A nanobody against a PIN domain-containing protein

The target was a PIN domain-containing protein.

Target sequence: MSIVLIDTCVLTDLATPESECFPWSADTLECLDADHVFVINPIIYAECAIGYTTIEEMEAFIAHLDFSVKPLPHEALFLAGKAFLHYRKNKGLKSNVLPDFFIGAHAAVEKYLLMTRDKGRFSTYFPSVELILPFQ

Starting nanobody, numbered sequentially along the chain: QVQLQESGGGLVQAGGSLRLSCAASGNISSLGFMGWYRQAPGKEREFVAGIVRSIIGYADSVKGRFTISRDNAKNTVYLQMNSLKPEDTAVYYCAAYDRREGKFYWGQGTQVTVSS

The predicted pose of the binder on its target:
Amino acid sequence: MSIVLIDTCVLTDLATPESECFPWSADTLECLDADHVFVINPIIYAECAIGYTTIEEMEAFIAHLDFSVKPLPHEALFLAGKAFLHYRKNKGLKSNVLPDFFIGAHAAVEKYLLMTRDKGRFSTYFPSVELILPFQ
Amino acid sequence: QVQLQESGGGLVQAGGSLRLSCAASGNISSLGFMGWYRQAPGKEREFVAGIVRSIIGYADSVKGRFTISRDNAKNTVYLQMNSLKPEDTAVYYCAAYDRREGKFYWGQGTQVTVSS
């Protein structure tokens, strides 16, 4: 049973049925459901929380999807910091560790699949992570 | 190819109810998302309701009044419309998303007219 880490953009899509991106996110989740377990992490939780008025509303949504929230192990936190250092050496402009580095590192360390609409920095800094991406 | 055929539209008085149906046929094995959109004269097509697996969503303007459901054995999606208002008057389109092709299929639409 493979474990899929659901990136923030996908979780947001699932909360927004009117979005043009909802069909892919919801349909892909359906396709994978028989053979996969879906998780999020605290970073993804925090990013999605921007869109909620109360924690109770967000908790109800997460529970409806039957997603569990997995903590980041120290190995993933350490890797995120090292990946950010590599990003800065490649002339990256951000001064703080970005959510992508925590999310990518979590998937890399735990060997999760990562479902996202945007391969972004994941393919560059976490090449070992198998991405689930939309058709392009 | 996938064909979507809507039915159940018509003229109804405000406060009344209608039930729309959309039957899918053709190469339907990779259809996941199905939904309803509507277009009033002079307006853009807008989302009404959608369903995939256990995930159901509604536009705010129809929450509590409309219910979407799906009968997988018949490859049919339904929209139960209650407490209809004149502003619900529109052509209602069924849509399905084909994950394998990465594209939407659309029905020809069915007219719903709500009179006061």

All structures and binding outcomes here were predicted by computation, and none was measured.

The first step made three swaps in the binder's CDR2 loop: threonine in place of Val52, lysine in place of Arg53 and methionine in place of Ile55. The variant was predicted to bind much more tightly and became the current lead. Val52 had rested against the target's Ala26 and Glu30, whereas threonine, similar in size but carrying a hydroxyl, hydrogen-bonded to Glu30. Lys53 gave up arginine's salt bridge to the target's Asp33 but made a backbone hydrogen bond with Glu30. Met55 kept isoleucine's contact with the target's Phe22 and also reached Leu14, Ala26 and Glu30. Elsewhere, the binder's Ser54 gained hydrogen bonds to Glu30, and its Phe33 a backbone hydrogen bond to Asp27. A closer fit along this helical surface probably helped, though no single swap could be credited.

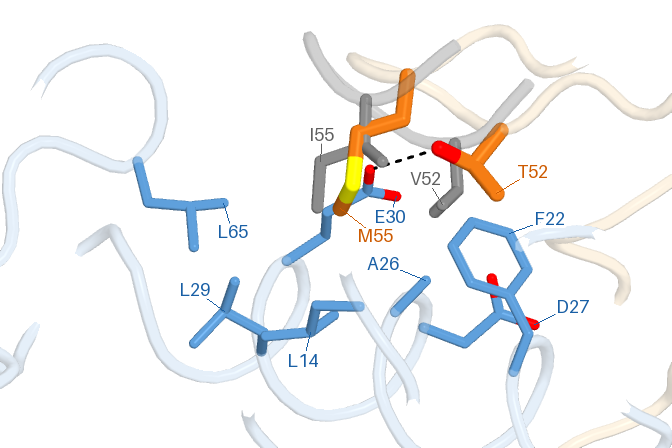
Ile55 to methionine and Val52 to threonine near the target's Leu14, Phe22, Ala26 and Glu30, with old side chains gray, new ones orange and target residues blue. In every panel, a dashed line is a polar contact in that particular model; the text counts only contacts that most of the models share.

The second step put isoleucine in place of the binder's Phe33 in CDR1, leucine in place of Met55 and aspartate in place of Tyr97 in CDR3. Computed binding fell sharply. No reliable complex emerged, so only the old contacts offered clues. Phe33 had lain against the target's Phe22 and Pro23, and Tyr97 against Pro23 and Trp24. Removing both aromatic rings may have left this ring-rich patch poorly covered.

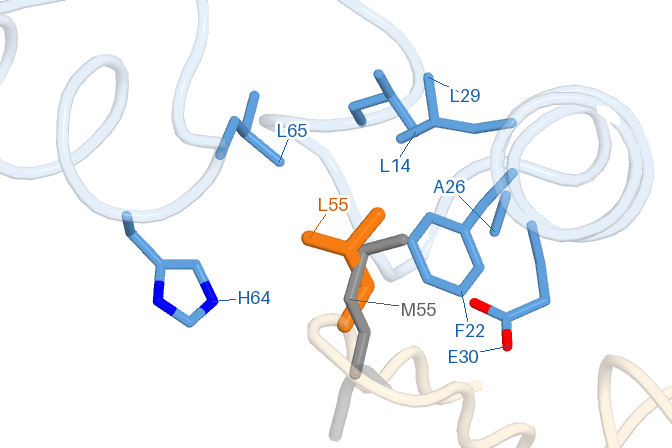
Met55 to leucine, with the target's Leu14, Phe22, Ala26 and Leu65.

Next came a single swap, leucine in place of the binder's Tyr97, which was predicted to be strongly deleterious. Leucine still touched the target's Pro23 and picked up Asp27 and Phe135, but it lost Trp24. CDR2 changed too, as Ser54 lost its hydrogen bonds to the target's Glu30, and the binder's Asp60 came close to the similarly charged Glu18. Hydrophobicity alone seemed insufficient at position 97, where a broad ring may help seat the whole binder.

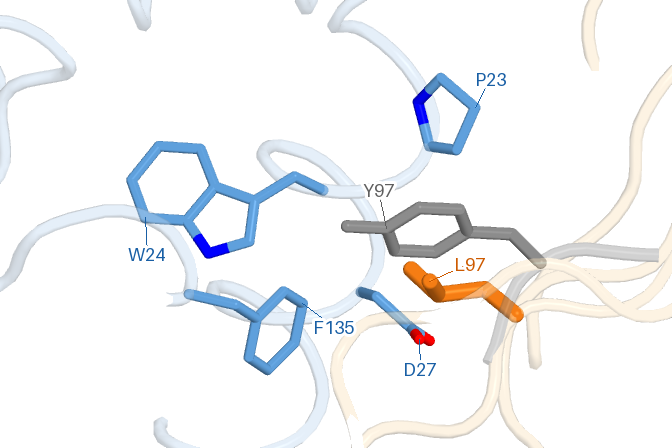
Tyr97 to leucine, with the target's Pro23, Trp24, Asp27 and Phe135.

Tyrosine in place of Phe33, arginine in place of Gly57 and leucine in place of Arg100 made up the fourth step. This binder underperformed badly in silico, and its placement was uncertain. Gly57 in CDR2 had only grazed the target's Pro17, as Arg100 in CDR3 had grazed Phe135. A hydroxyl on ring 33 might have been awkward against the target's nonpolar Phe22 and Pro23, or arginine too bulky at 57, but the effects could not be separated.

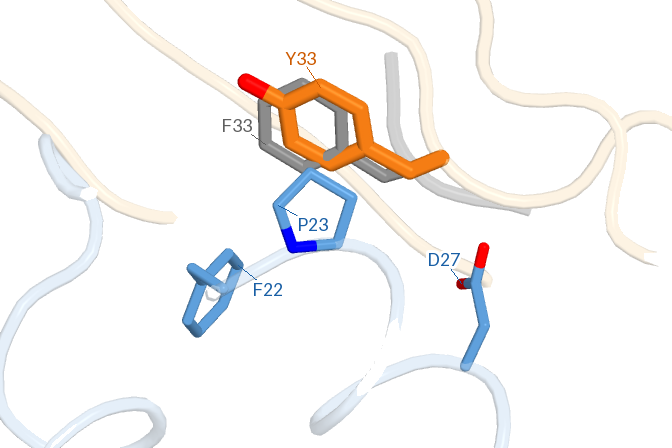
Phe33 to tyrosine, with the target's Phe22, Pro23 and Asp27.

In the fifth step the binder received tryptophan in place of Thr52, isoleucine in place of Arg100 and tyrosine in place of Phe104. It was predicted to bind far more weakly, with no dependable model of the complex. Thr52 had hydrogen-bonded to the target's Glu30 from a site that might not hold a large double ring. The other swaps altered CDR3, where Phe104 had rested on the target's Pro23, and could also have contributed.

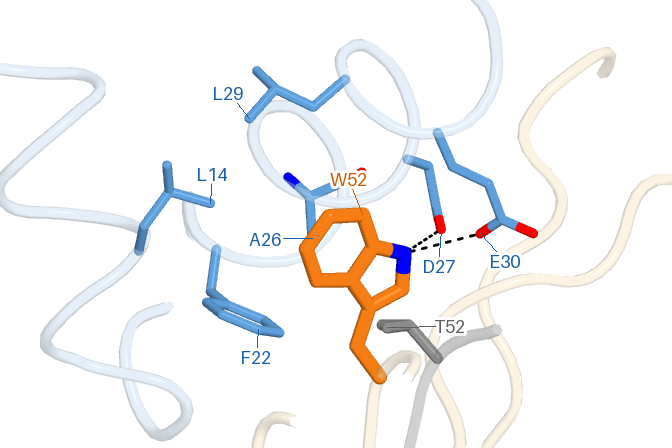
Thr52 to tryptophan, with the target's Phe22, Ala26, Asp27 and Glu30.

The sixth step tried serine in place of Thr52, aspartate in place of Gly57 and phenylalanine in place of Tyr97. Together they were expected to hurt considerably. The binder adopted a different pose, in which Ser52 hydrogen-bonded to the target's Asp66 rather than Glu30, Phe97 met His64 rather than Pro23 and Trp24, and Asp57 had no consistent partner. With the whole binder repositioned, these contacts said little about how serine or phenylalanine would have fared at the original site.

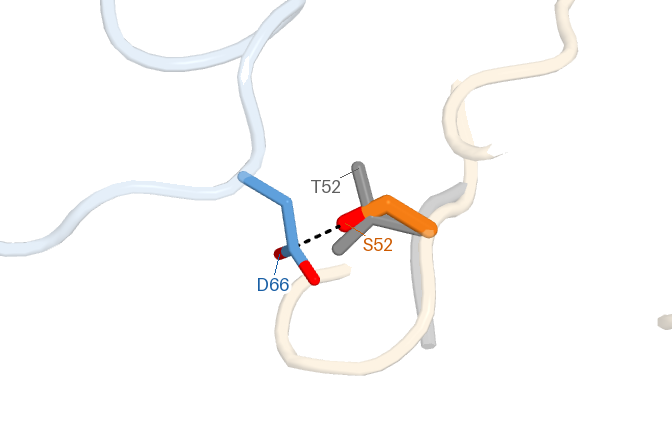
Thr52 to serine near the target's Asp66, with the old binder overlaid on the new pose.

The seventh step brought arginine in place of Phe33, alanine in place of Ser54 and aspartate in place of Gly57. Computed binding dropped steeply, and the binder could not be placed with confidence. Arginine replaced the ring that had covered the target's Phe22 and Pro23 with a charged chain, while alanine removed a hydroxyl able to bond with Glu30. Aspartate also added negative charge near the target's Pro17, which neighbors the acidic Glu18. Any of these could have mattered.

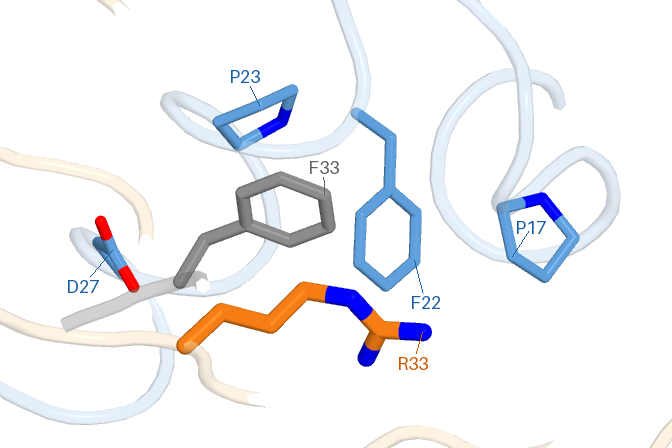
Phe33 to arginine, with the target's Pro17, Phe22, Pro23 and Asp27.

Alanine in place of the binder's Tyr97 was the only swap in the eighth step. It was predicted to be highly deleterious and gave no trustworthy pose. A methyl group offers little of the surface that tyrosine had presented to the target's Pro23 and Trp24. Together with the leucine result, this suggested that the size and shape of the ring were important.

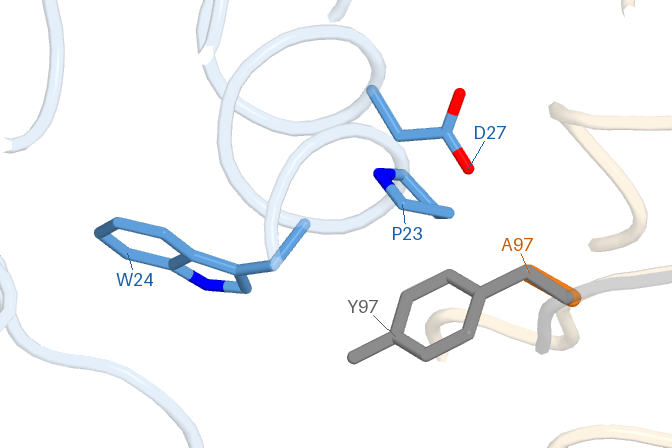
Tyr97 to alanine, overlaid on the earlier design's pose, with the target's Pro23, Trp24 and Asp27.

The ninth step placed tyrosine in place of Gly32 in the binder's CDR1. This variant outperformed the current lead in silico and replaced it, keeping the first step's swaps. Glycine had merely brushed the target's Asp27, whereas tyrosine lay across Asp27, Glu30 and Cys31 and made a backbone hydrogen bond with Asp27. The ring probably filled unused space along the helix. The binder's Phe33 also gained contact with Asp27, its framework Phe47 with Phe22, and Thr52 with Ala26. These gains apparently outweighed the loss of Thr52's hydrogen bond to Glu30 and of Met55's contacts with Phe22 and Glu30.

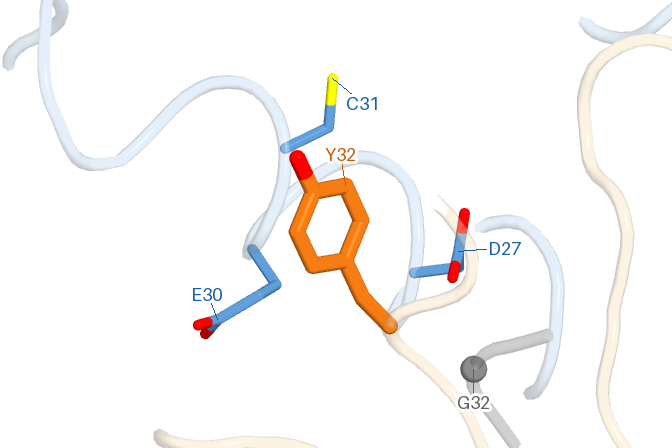
Gly32 to tyrosine, with the target's Asp27, Glu30 and Cys31.

The tenth step combined histidine in place of Gly57, leucine in place of Tyr97 and methionine in place of Arg99. Predicted binding was much weaker, and no convincing complex formed. In the current lead, Arg99 of CDR3 had run along the target's Asp27, Thr28 and Cys31 and made a salt bridge with Asp27, which uncharged methionine cannot do. Leucine at 97 had already scored poorly alone, however, so the part played by the other swaps was unclear.

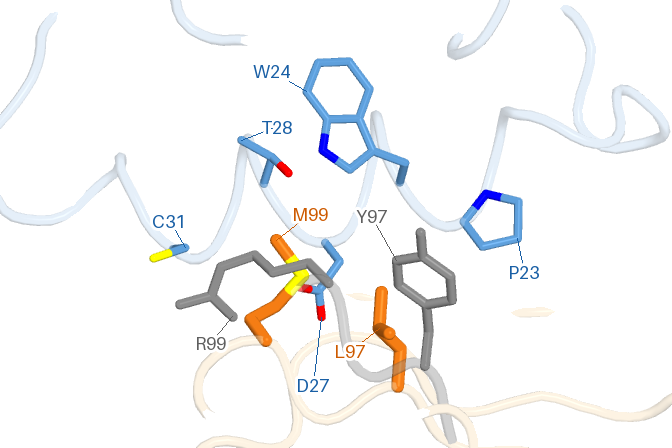
Arg99 to methionine and Tyr97 to leucine, overlaid on the earlier design's pose, with the target's Pro23, Trp24, Asp27 and Cys31.

Threonine in place of Met55, histidine in place of Gly57 and tryptophan in place of Tyr58 followed, all in the binder's CDR2. They were expected to hurt a great deal, and the pose was left unresolved. Met55 had reached a nonpolar patch formed by the target's Leu14, Ala26 and Leu65, which short, polar threonine would probably fill poorly. The other swaps added bulk where the binder had only skimmed the target around Pro17.

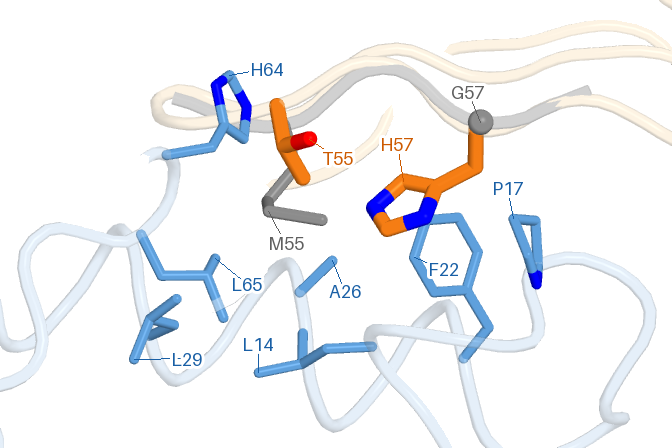
Met55 to threonine and Gly57 to histidine, overlaid on the earlier design's pose, with the target's Leu14, Pro17, Ala26 and Leu65.

The twelfth step used glutamine in place of Gly57, tryptophan in place of Tyr58 and lysine in place of Arg99. The variant underperformed by a wide margin in silico, without a reliable pose. Lysine kept the positive charge that had suited the target's Asp27, though it lacks arginine's flat, multi-donor tip. Alternatively, the binder's position 57, lightly touching Pro17 and Phe22, may have needed glycine's small size or flexibility. The old contacts did not decide between these readings.

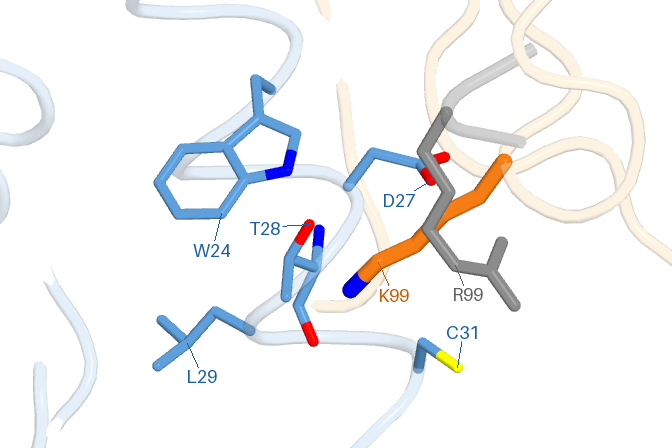
Arg99 to lysine, overlaid on the earlier design's pose, with the target's Asp27, Thr28 and Cys31.

With aspartate in place of Tyr97 as its sole swap, the next binder was predicted to bind far more weakly. Its position on the target was uncertain. Tyrosine had covered the target's Pro23, Trp24 and Asp27, so aspartate likely both removed the ring's packing and brought a negative charge toward an acidic residue.

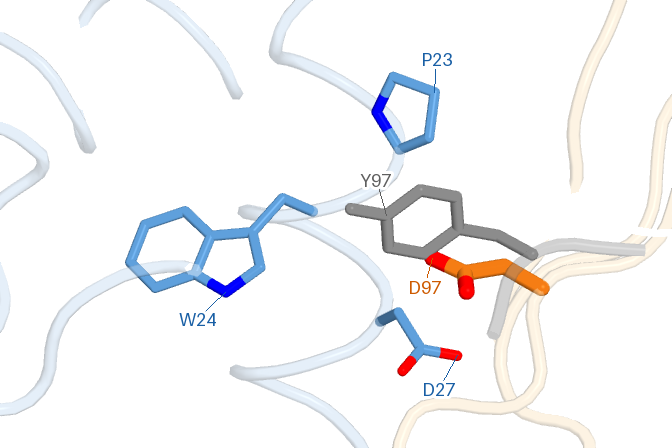
Tyr97 to aspartate, overlaid on the earlier design's pose, with the target's Pro23, Trp24 and Asp27.

The fourteenth step introduced glycine in place of the binder's Arg99. Computed binding went down, though less steeply than with the swaps at 97. The complex could still be modelled, but glycine made only glancing contact with the target's Asp27 and Phe135. Losing the salt bridge and the packing along Thr28 and Cys31 probably accounted for the decline.

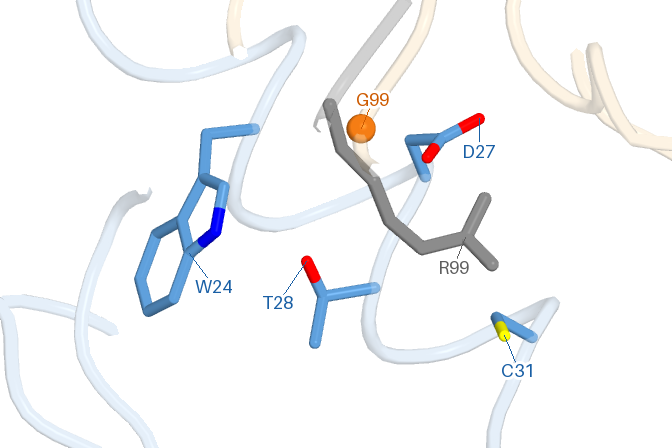
Arg99 to glycine, with the target's Trp24, Asp27, Thr28 and Cys31.

The fifteenth step exchanged three binder tyrosines, with phenylalanine in place of Tyr32, histidine in place of Tyr58 and serine in place of Tyr97. The set was predicted to be strongly deleterious and yielded no credible pose. Phenylalanine retained a ring like the one that had covered the target's Asp27, Glu30 and Cys31, and Tyr58 had hardly engaged Pro17. Serine was the likeliest cause, given how other small residues had fared beside Pro23 and Trp24, but it was not tested alone.

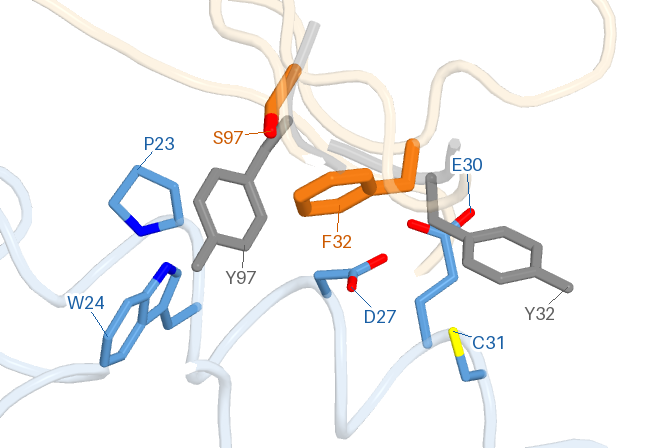
Tyr32 to phenylalanine and Tyr97 to serine, with the target's Pro23, Trp24, Asp27, Glu30 and Cys31.

Aspartate in place of the binder's Arg99 was the sixteenth step. Computed binding went down sharply, and no dependable complex remained. Glycine had simply removed the salt bridge, whereas aspartate would also face the target's Asp27 with a like charge. Repulsion could explain the larger penalty.

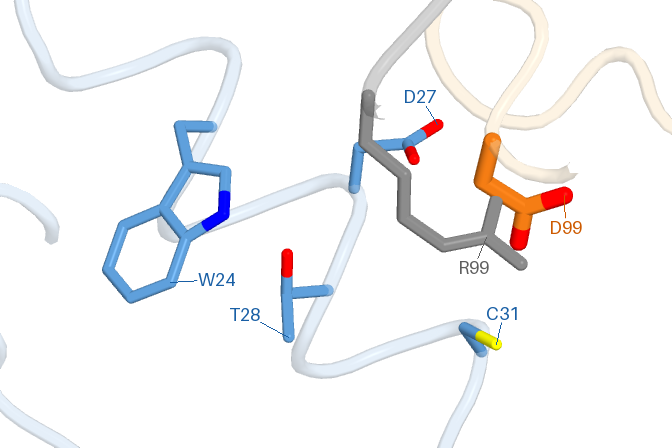
Arg99 to aspartate, overlaid on the earlier design's pose, with the target's Asp27, Thr28 and Cys31.

The best design overall came from the ninth step and differed from the start at Tyr32, Thr52, Lys53 and Met55. It was predicted to bind much more tightly than the starting nanobody, and its interface was modelled with confidence.

Final sequence: QVQLQESGGGLVQAGGSLRLSCAASGNISSLYFMGWYRQAPGKEREFVAGITKSMIGYADSVKGRFTISRDNAKNTVYLQMNSLKPEDTAVYYCAAYDRREGKFYWGQGTQVTVSS

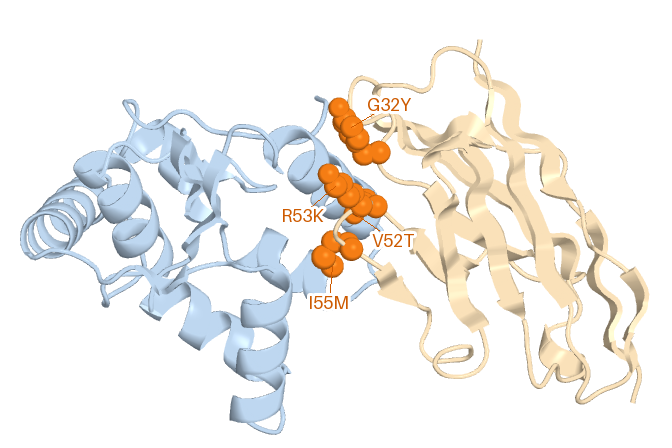
The whole final complex, with the target pale blue, the binder pale orange and the side chains that differ from the start as orange spheres.

For this target, the predictions favored aromatic cover over the helical stretch from Phe22 to Cys31. The binder's Tyr97 against Pro23 and Trp24 was the position most clearly shown to need its side chain, and Tyr32 over Asp27, Glu30 and Cys31 was the one gain traced to a single swap. The binder's Phe33 and Phe104 also covered Pro23, while its Phe47 met Pro17, Glu18 and Phe22. At position 99, the predictions favored a long, positive arginine paired with the target's Asp27. In CDR2 they favored, as a group, compact Thr52 and Lys53 beside the target's Glu30, with flexible, nonpolar Met55 reaching Leu14, Ala26 and Leu65.

The predictions argued against smaller, nonaromatic residues at binder position 97, against removing the side chain at 99, and against acidic residues at either site near the target's Asp27. Every variant that replaced the binder's Phe33 or Gly57 also fared poorly in silico, but those swaps always came with others, so the case for keeping them was less certain.